# Designing a minibinder for a Mucorales prolyl 4-hydroxylase domain protein

The target is a prolyl 4-hydroxylase alpha subunit domain-containing protein from Mucorales fungi, possibly one domain of it. The site combines its N-terminal loop with several helices and other loops.

Target sequence: MPSTTSFDLFGDLSQEEQKDLDKRRHHLNKEVGEKISSLSSDPNQRTMAENRLVFSRARSKEMDKPGLHYQLLSQSECQHVLDTCRLETEWTTDRHSAFATTDIPIRNHDQLAFLEKLIKDRLFDELANHYGFNPTDLEFRDIFLVKYSANGQKGLRLHTDGCLFSLTLLISHEHDFQGGGTYYGSIDKVIHLKQGDAAYHAARVMHSGIDITQGERYILVGFVDTVDTIAKDKRANKQMLRN

Starting minibinder, 76 residues: SNKKVDEIIEVFEQYVEGKVDQDKIDQFVLKALLFLASVAGQVTEKEQDQLLLEMLQRFFDRYGEDFNKFIAFLNN

Here is the predicted structure of the unmutated complex.
């Protein structure tokens, strides 16, 4: 019985493998390209599946460049969240298995749950317009607070997220910590936010949380996906728990 | 041509669409198909399906996606 464990699935392509890839890609790209060309240029005239297909095939550096939204939360809104975070005792590292963070979900938190609708109301039209979706295509898969601390989890290694789009919103005042920021592979730069500002990006973009060296850095993270995908993932998770 | 392999790859490509760089997806699919072609005379079609699922698990382990969620997605 042949083994797959020694086969190099992720190594560099040989010259012949690259030619085979180009041939396979040509056939697939032709069929997909013809389908995309037949679709309306207006995302509002397409289904969420069609919008996802168009988005997945977008090859623009603009699509992979992080977007910025200044003052997504006001200073007073950030302070309310920060005061809540500093009193919080239920921080955990077991909600995300591959790229674990020290985090709490906000959806069932009496002091924080209002943020989900607030951020949707302020941001989702911009996300939909930027990435080529209807706002009603999109929903939060997850929305949670992350704590980075010089005495605990300082950062997060380079990764992608398991969704379509991610947002990072700085809750802490930038003087409450040293270091930090988010590295984005698509621009090969670290972005440092001011309190209340958010960056959003296509989740396929490799990114990392840069280590802080002093203090504590609280961020709000949102994972956004299409409504149909979220529904299928909820079904899959429920089935897995039954086993 | 094993239709079940083709069906699994199609669902896989749909599942990871927009979540991983398309170039990484395409490279992986090519390498998986080349492996299956290299062993085609040694294995049954059911064994090809199992070998593909093992290679897919390695993909999800590398990119931090949950393989069990994909299996549930595949079966719905």
């Amino acid at each position: 019985m042949p083994s797959t464990t020694s086969f190099d699935l992720f190594g560099d392509l040989s010259q012949e493998e690259q030619k085979d890839l180009d041939k396979r890609r040509h056939h697939l790209n032709k069929e997909v390209g013809e389908k995309i060309s037949s679709l309306s240029s207006d995302p509002n005239q397409r289904t969420m599946a069609e919008n996802r297909l168009v988005f997945s095939r977008a090859r623009s550096k603009e699509m992979d460049k992080p977007g910025l939204h200044y003052q997504l939360l006001s200073q007073s809104e950030c302070q309310h969240v920060l005061d809540t975070c500093r009193l919080e005792t239920e921080w955990t590292t077991d909600r995300h298995s591959a790229f674990a963070t020290t985090d709490i979900p906000i959806r069932n938190h009496d002091q924080l749950a209002f943020l989900e609708k607030l951020i949707k109301d302020r941001l989702f039209d911009e996300l939909a317009n930027h990435y080529g979706f209807n706002p009603t295509d999109l929903e939060f898969r997850d929305i949670f607070l992350v704590k980075y601390s010089a005495n605990g989890q300082k950062g997060l290694r380079l990764h992608t997220d398991g969704c379509l789009f991610s947002l990072t919103l700085l809750i802490s005042h930038e003087h409450d910590f040293q270091g930090g920021g988010t590295y984005y592979g698509s621009i090969d730069k670290v972005i440092h936010l001011k309190q209340g500002d958010a960056a959003y990006h296509a989740a396929r973009v490799m990114h990392s949380g840069i280590d802080i060296t002093q203090g504590e850095r609280y961020i709000l993270v949102g994972f956004v996906d299409t409504v149909d995908t979220i529904a299928k993932d909820k079904r899959a998770n429920k089935q897995m728990l039954r086993n | 041509s094993n239709k079940k392999v083709d069906e699994i790859i199609e669902v896989f490509e749909q599942y990871v669409e927009g979540k991983v760089d398309q170039d990484k997806i395409d490279q992986f699919v090519l390498k998986a198909l080349l492996f299956l072609a290299s062993v085609a005379g040694q294995v049954t079609e059911k064994e090809q399906d199992q070998l593909l699922l093992e290679m897919l698990q390695r993909f999800f382990d590398r990119y931090g996606e949950d393989f069990n969620k994909f299996i549930a997605f595949l079966n719905n």

All structures and binding effects here are computed estimates, with no experimental test behind them. Each round mutates the working design, the best binder so far, and is compared with it.

## The central helices and a nearby loop

Round 1: What happens with tryptophan in place of Phe28 in helix 2 and proline in place of Glu47 in helix 3?

Result: Predicted affinity falls sharply. Phe28 rests against the target's Leu9 and Phe10, and Glu47 against its Met1, but the variant cannot be placed reliably. Tryptophan may crowd the site, or proline may disrupt its helix.

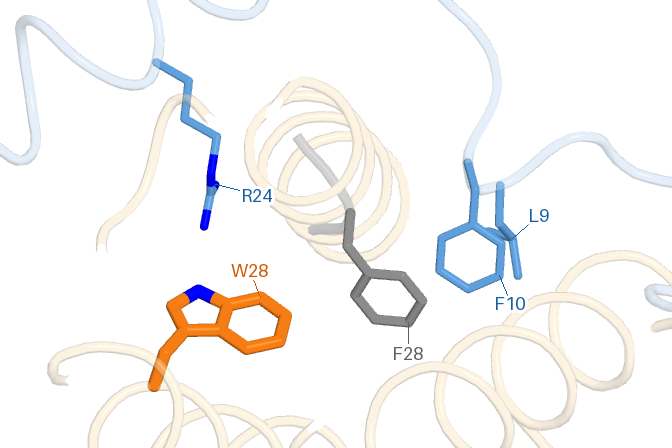
Tryptophan (orange) in place of Phe28 (gray), overlaid on the earlier pose, with target Leu9, Phe10 and Arg24 (blue). The close-ups each come from a single predicted structure, whose polar contacts are dashed; the text counts only contacts that most of the models share.

Round 2: What about glycine in place of loop residue Glu17 and arginine in place of Gln27 in helix 2?

Result: Predicted binding is essentially unchanged, and neither mutation is kept. Glycine gives up hydrogen bonds to the target's Arg52 and Ser56, while arginine preserves glutamine's contacts with target Gly11 and Leu13. The lost bonds may contribute little.

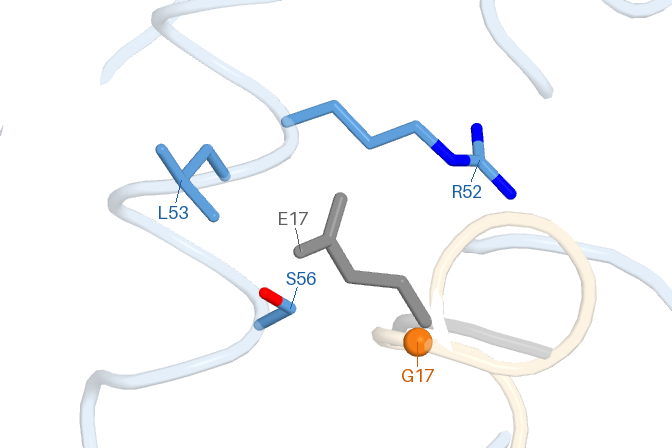
Glycine in place of Glu17, with target Arg52, Leu53 and Ser56.

Round 3: How do methionine in place of Phe28 and isoleucine in place of Arg62 in helix 3 fare?

Result: The variant scores below the working design. Both original residues touch the target's Phe10, and no dependable arrangement emerges without them. Flexible methionine may suit this hydrophobic patch less than a phenyl ring, though either mutation could be responsible.

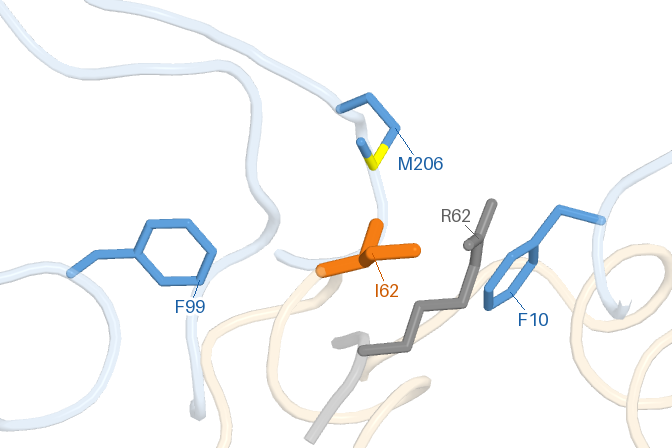
Isoleucine in place of Arg62, with target Phe10, Phe99 and Met206.

## From helix 2 to the binder's C-terminus

Round 4: What follows from glutamate in place of Gln42 in helix 2 and serine in place of the terminal Asn76?

Result: Predicted binding is improved, and both mutations are kept. Position 42 only grazes the target's Pro2 either way. Asn76 skims target Arg235 and Gln239, whereas serine settles against Ala236, perhaps because it is smaller.

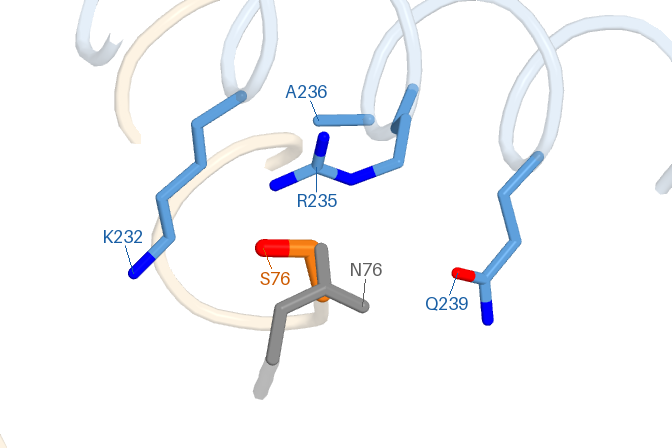
Serine in place of Asn76, with target Arg235, Ala236 and Gln239.

Round 5: What comes of isoleucine in place of Gln27 and valine in place of Phe59 in helix 3?

Result: The predicted effect is strongly negative. Gln27 lies against the target's Leu13 and Phe59 brushes its Phe10; the variant's placement is uncertain. These modest contacts explain little, but two beta-branched replacements could destabilize the helices.

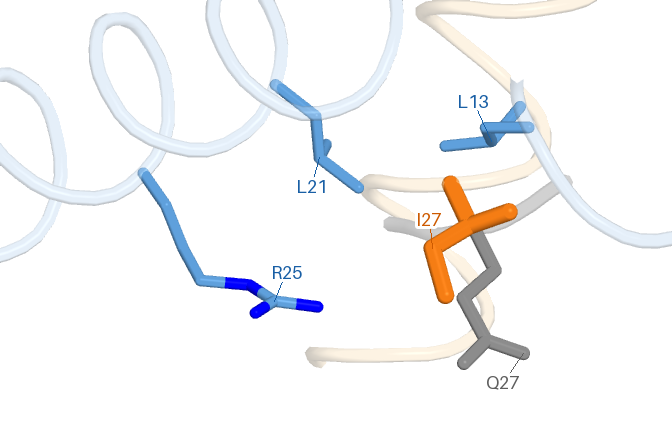
Isoleucine in place of Gln27, with target Leu13, Leu21 and Arg25.

Round 6: What if helix 2 carries leucine in place of Lys31 and tyrosine in place of Phe35?

Result: Predicted affinity falls. Leucine still touches the target's Leu9 and Leu13, but loses lysine's salt bridge to target Glu17 and hydrogen bonds to the backbone of Asp8 and Gly11. Tyrosine retains phenylalanine's contacts and adds a hydrogen bond to the target's Ser3 backbone, which may not compensate.

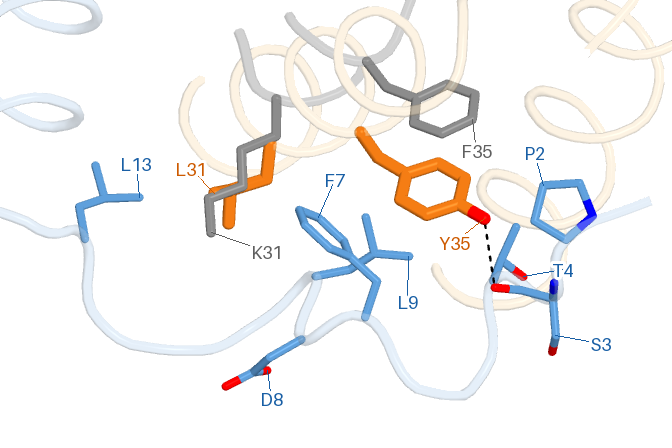
Leucine in place of Lys31 and tyrosine in place of Phe35, with target Ser3, Asp8, Leu9 and Leu13.

Round 7: How about histidine in place of Arg62 and tryptophan in place of Phe73 in helix 4?

Result: Predicted affinity rises, and both mutations join the working design. Arg62 touches the target's Phe10, while histidine meets its Phe7 and hydrogen-bonds to its Thr5 backbone. Tryptophan keeps phenylalanine's contact with target Lys232, reaches Thr229 and hydrogen-bonds to Asp233, which a phenyl ring cannot do. Either mutation could supply the gain.

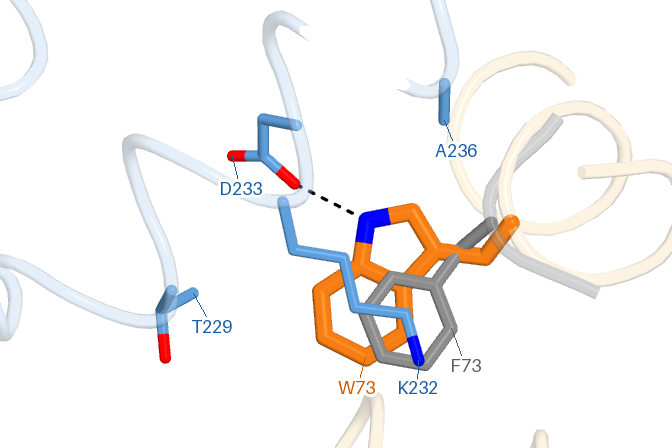
Tryptophan in place of Phe73, with target Thr229, Lys232 and Asp233.

## The central helices and their flanking loops

Round 8: What do tryptophan in place of loop residue Asp21 and tyrosine in place of Arg58 in helix 3 do?

Result: Predicted binding is greatly reduced. Asp21 forms a salt bridge with the target's Arg59, and Arg58 lies along its Phe7 and Leu9. The variant has no trustworthy docking position, possibly reflecting the lost charge pair or poorly fitting rings.

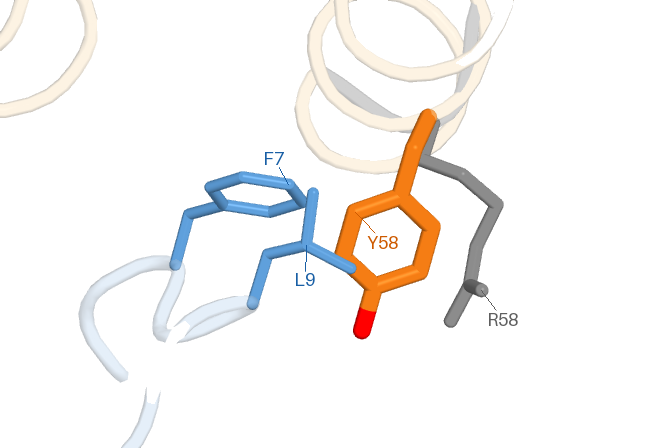
Tyrosine in place of Arg58, overlaid on the earlier pose, with target Phe7 and Leu9.

Round 9: What happens with tyrosine in place of Lys31 and phenylalanine in place of Arg58?

Result: This pair scores far below the working design. The original side chains together contact the target's Phe7, Leu9, Phe10, Leu13 and Leu21; the new contacts cannot be read reliably. Though hydrophobic, this surface may prefer flexible chains with charged tips to rigid rings.

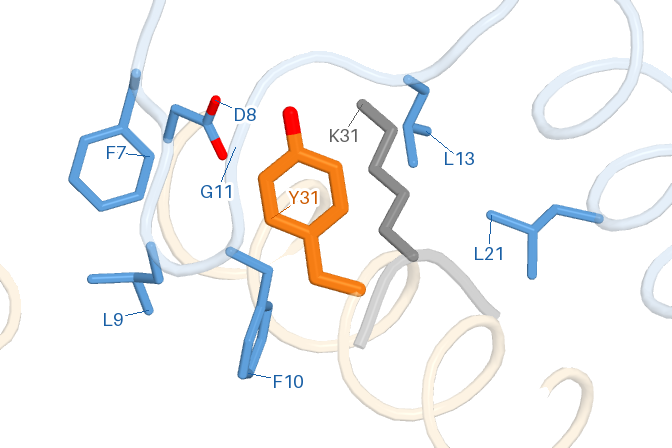
Tyrosine in place of Lys31, with target Phe10, Leu13 and Leu21.

Round 10: What about isoleucine in place of Leu30 in helix 2 and leucine in place of loop residue Glu65?

Result: The predicted effect is positive, and both mutations carry forward. Isoleucine keeps the target's Leu21 and Arg24 and trades Arg25 for Asp20, while binder Lys31 and Leu34 gain contact with target Glu17. Leu65 loses glutamate's hydrogen bond to target Thr160 and only skims that loop. Helix 2 may sit better, but neither mutation is tested alone.

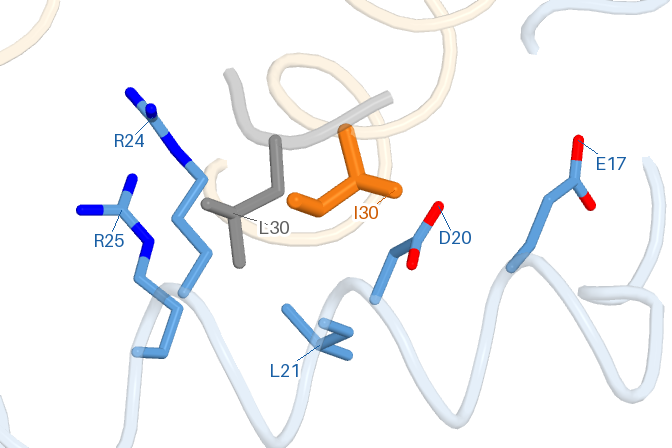
Isoleucine in place of Leu30, with target Glu17, Asp20, Leu21 and Arg24.

## Helix 4 and the wider binding face

Round 11: How do histidine in place of Glu47 and lysine in place of Trp73 fare?

Result: Predicted affinity falls steeply. Histidine still touches the target's Met1. Lysine stays against target Lys232 but exchanges tryptophan's packing and hydrogen bond at Asp233 for a salt bridge, and binder Glu17 and Lys19 lose contacts. A charge pair may be a poor substitute for the broad ring.

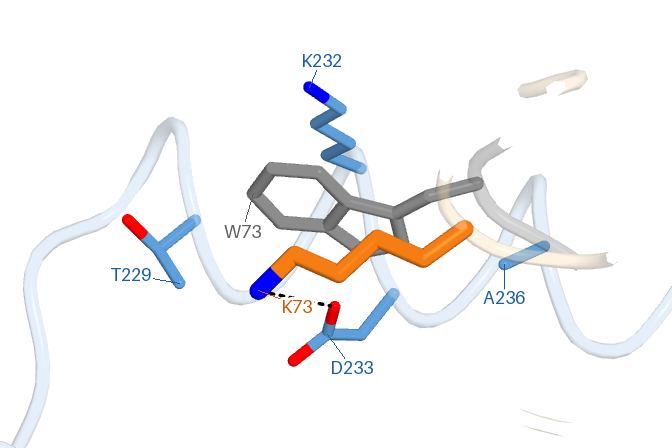
Lysine in place of Trp73, with target Lys232 and Asp233.

Round 12: What if the loops carry glycine in place of Lys19 and glutamate in place of Asp66?

Result: The variant scores about level with the working design, which stays. Lysine's packing against the target's Gly162 and Cys163 gives way to glancing contacts. Glutamate, like aspartate, hydrogen-bonds to target Ser97, now at its backbone, and also meets His96. The changes may be minor or may cancel.

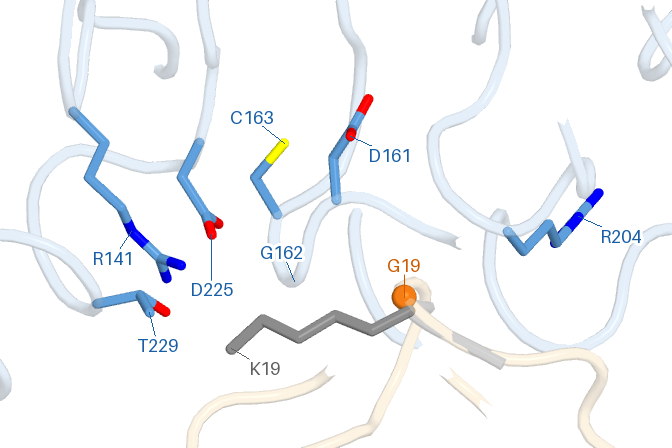
Glycine in place of Lys19, with target Gly162 and Cys163.

Round 13: What comes of valine in place of Ile30 and lysine in place of Arg58?

Result: Predicted affinity holds roughly steady, and neither is adopted. Valine keeps isoleucine's partners and adds target Glu17. Lysine retains the hydrogen bond to the target's Thr4 backbone and the contact with Leu9, while trading a bond to Phe7 for another to Thr4. Similar chemistry probably explains the tolerance.

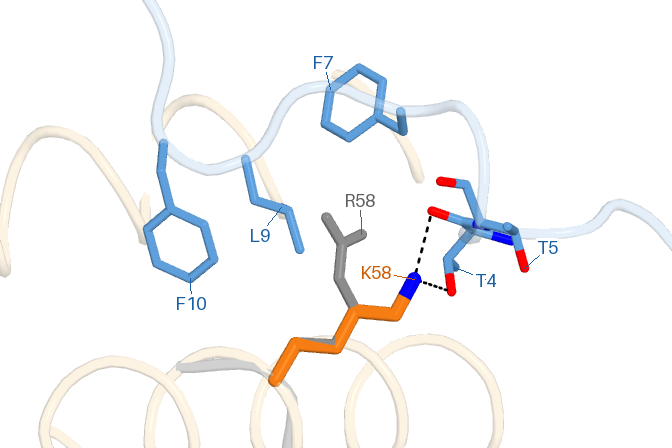
Lysine in place of Arg58, with target Thr4, Phe7 and Leu9.

Round 14: What follows from arginine in place of Gln27 and phenylalanine in place of Trp73?

Result: Predicted binding is reduced. Position 27 still touches the target's Leu13, while phenylalanine keeps target Lys232 but loses both packing and the hydrogen bond at Asp233. Since Arg27 is part of a neutral pair in round 2, losing tryptophan is the likelier cause.

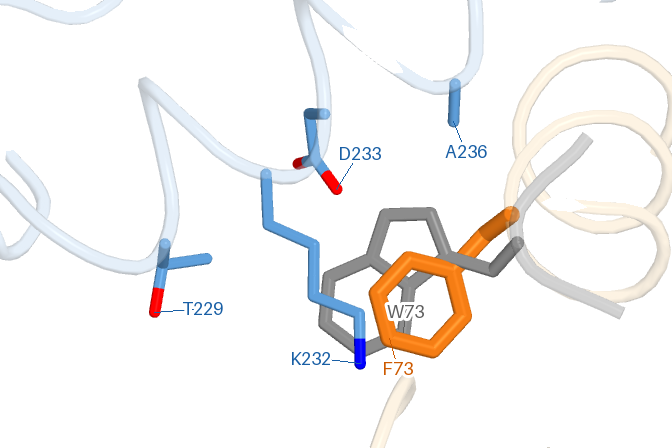
Phenylalanine in place of Trp73, with target Lys232 and Asp233.

Round 15: How about leucine in place of Tyr15 in helix 1 and tyrosine in place of Ile30?

Result: The predicted effect is about neutral, so the working design stays. Leucine loses a faint contact with target Asp233. Tyr30 keeps isoleucine's partners, reaches target Leu13 and Glu17, and hydrogen-bonds to Asp20. Binder Lys31 and Leu34 stop packing against target Glu17, perhaps offsetting those gains.

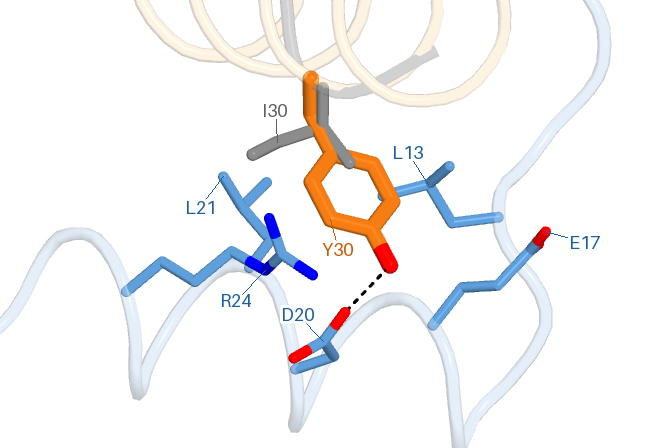
Tyrosine in place of Ile30, with target Leu13, Glu17 and Asp20.

## The whole interface

The best design comes from round 10 and scores far above the start. It carries the new residues Ile30, Glu42, His62, Leu65, Trp73 and Ser76.

Final sequence: SNKKVDEIIEVFEQYVEGKVDQDKIDQFVIKALLFLASVAGEVTEKEQDQLLLEMLQRFFDHYGLDFNKFIAWLNS

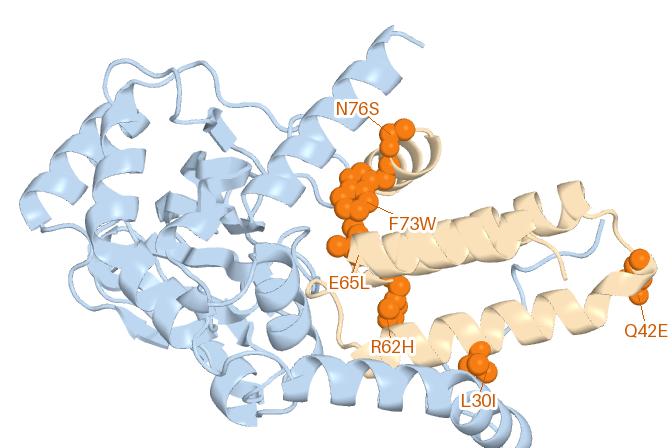
The final complex, with the target pale blue, the binder pale orange and side chains that differ from the start as orange spheres.

Because mutations come in pairs, preferences at single positions are inferences. Along the target's N-terminal loop, the predictions favor hydrophobic packing from binder Phe28, Phe35, Leu51 and Met55, together with long, positively charged side chains that can hydrogen-bond to backbone: lysine at 31, and arginine or lysine at 58. Against the target's Lys232 and Asp233, they favor tryptophan at 73, which offers both a broad ring and a hydrogen-bond donor.

Binder position 30 accepts hydrophobic side chains of several sizes, while nearby Asp23 and Asp26 pair with target arginines. Loop positions 17 and 19 appear tolerant. The predictions disfavor variants that put aromatic rings at 31 or 58, replace Phe28 or Trp73, remove the charge at 31, or introduce proline at 47 or valine at 59 in helix 3.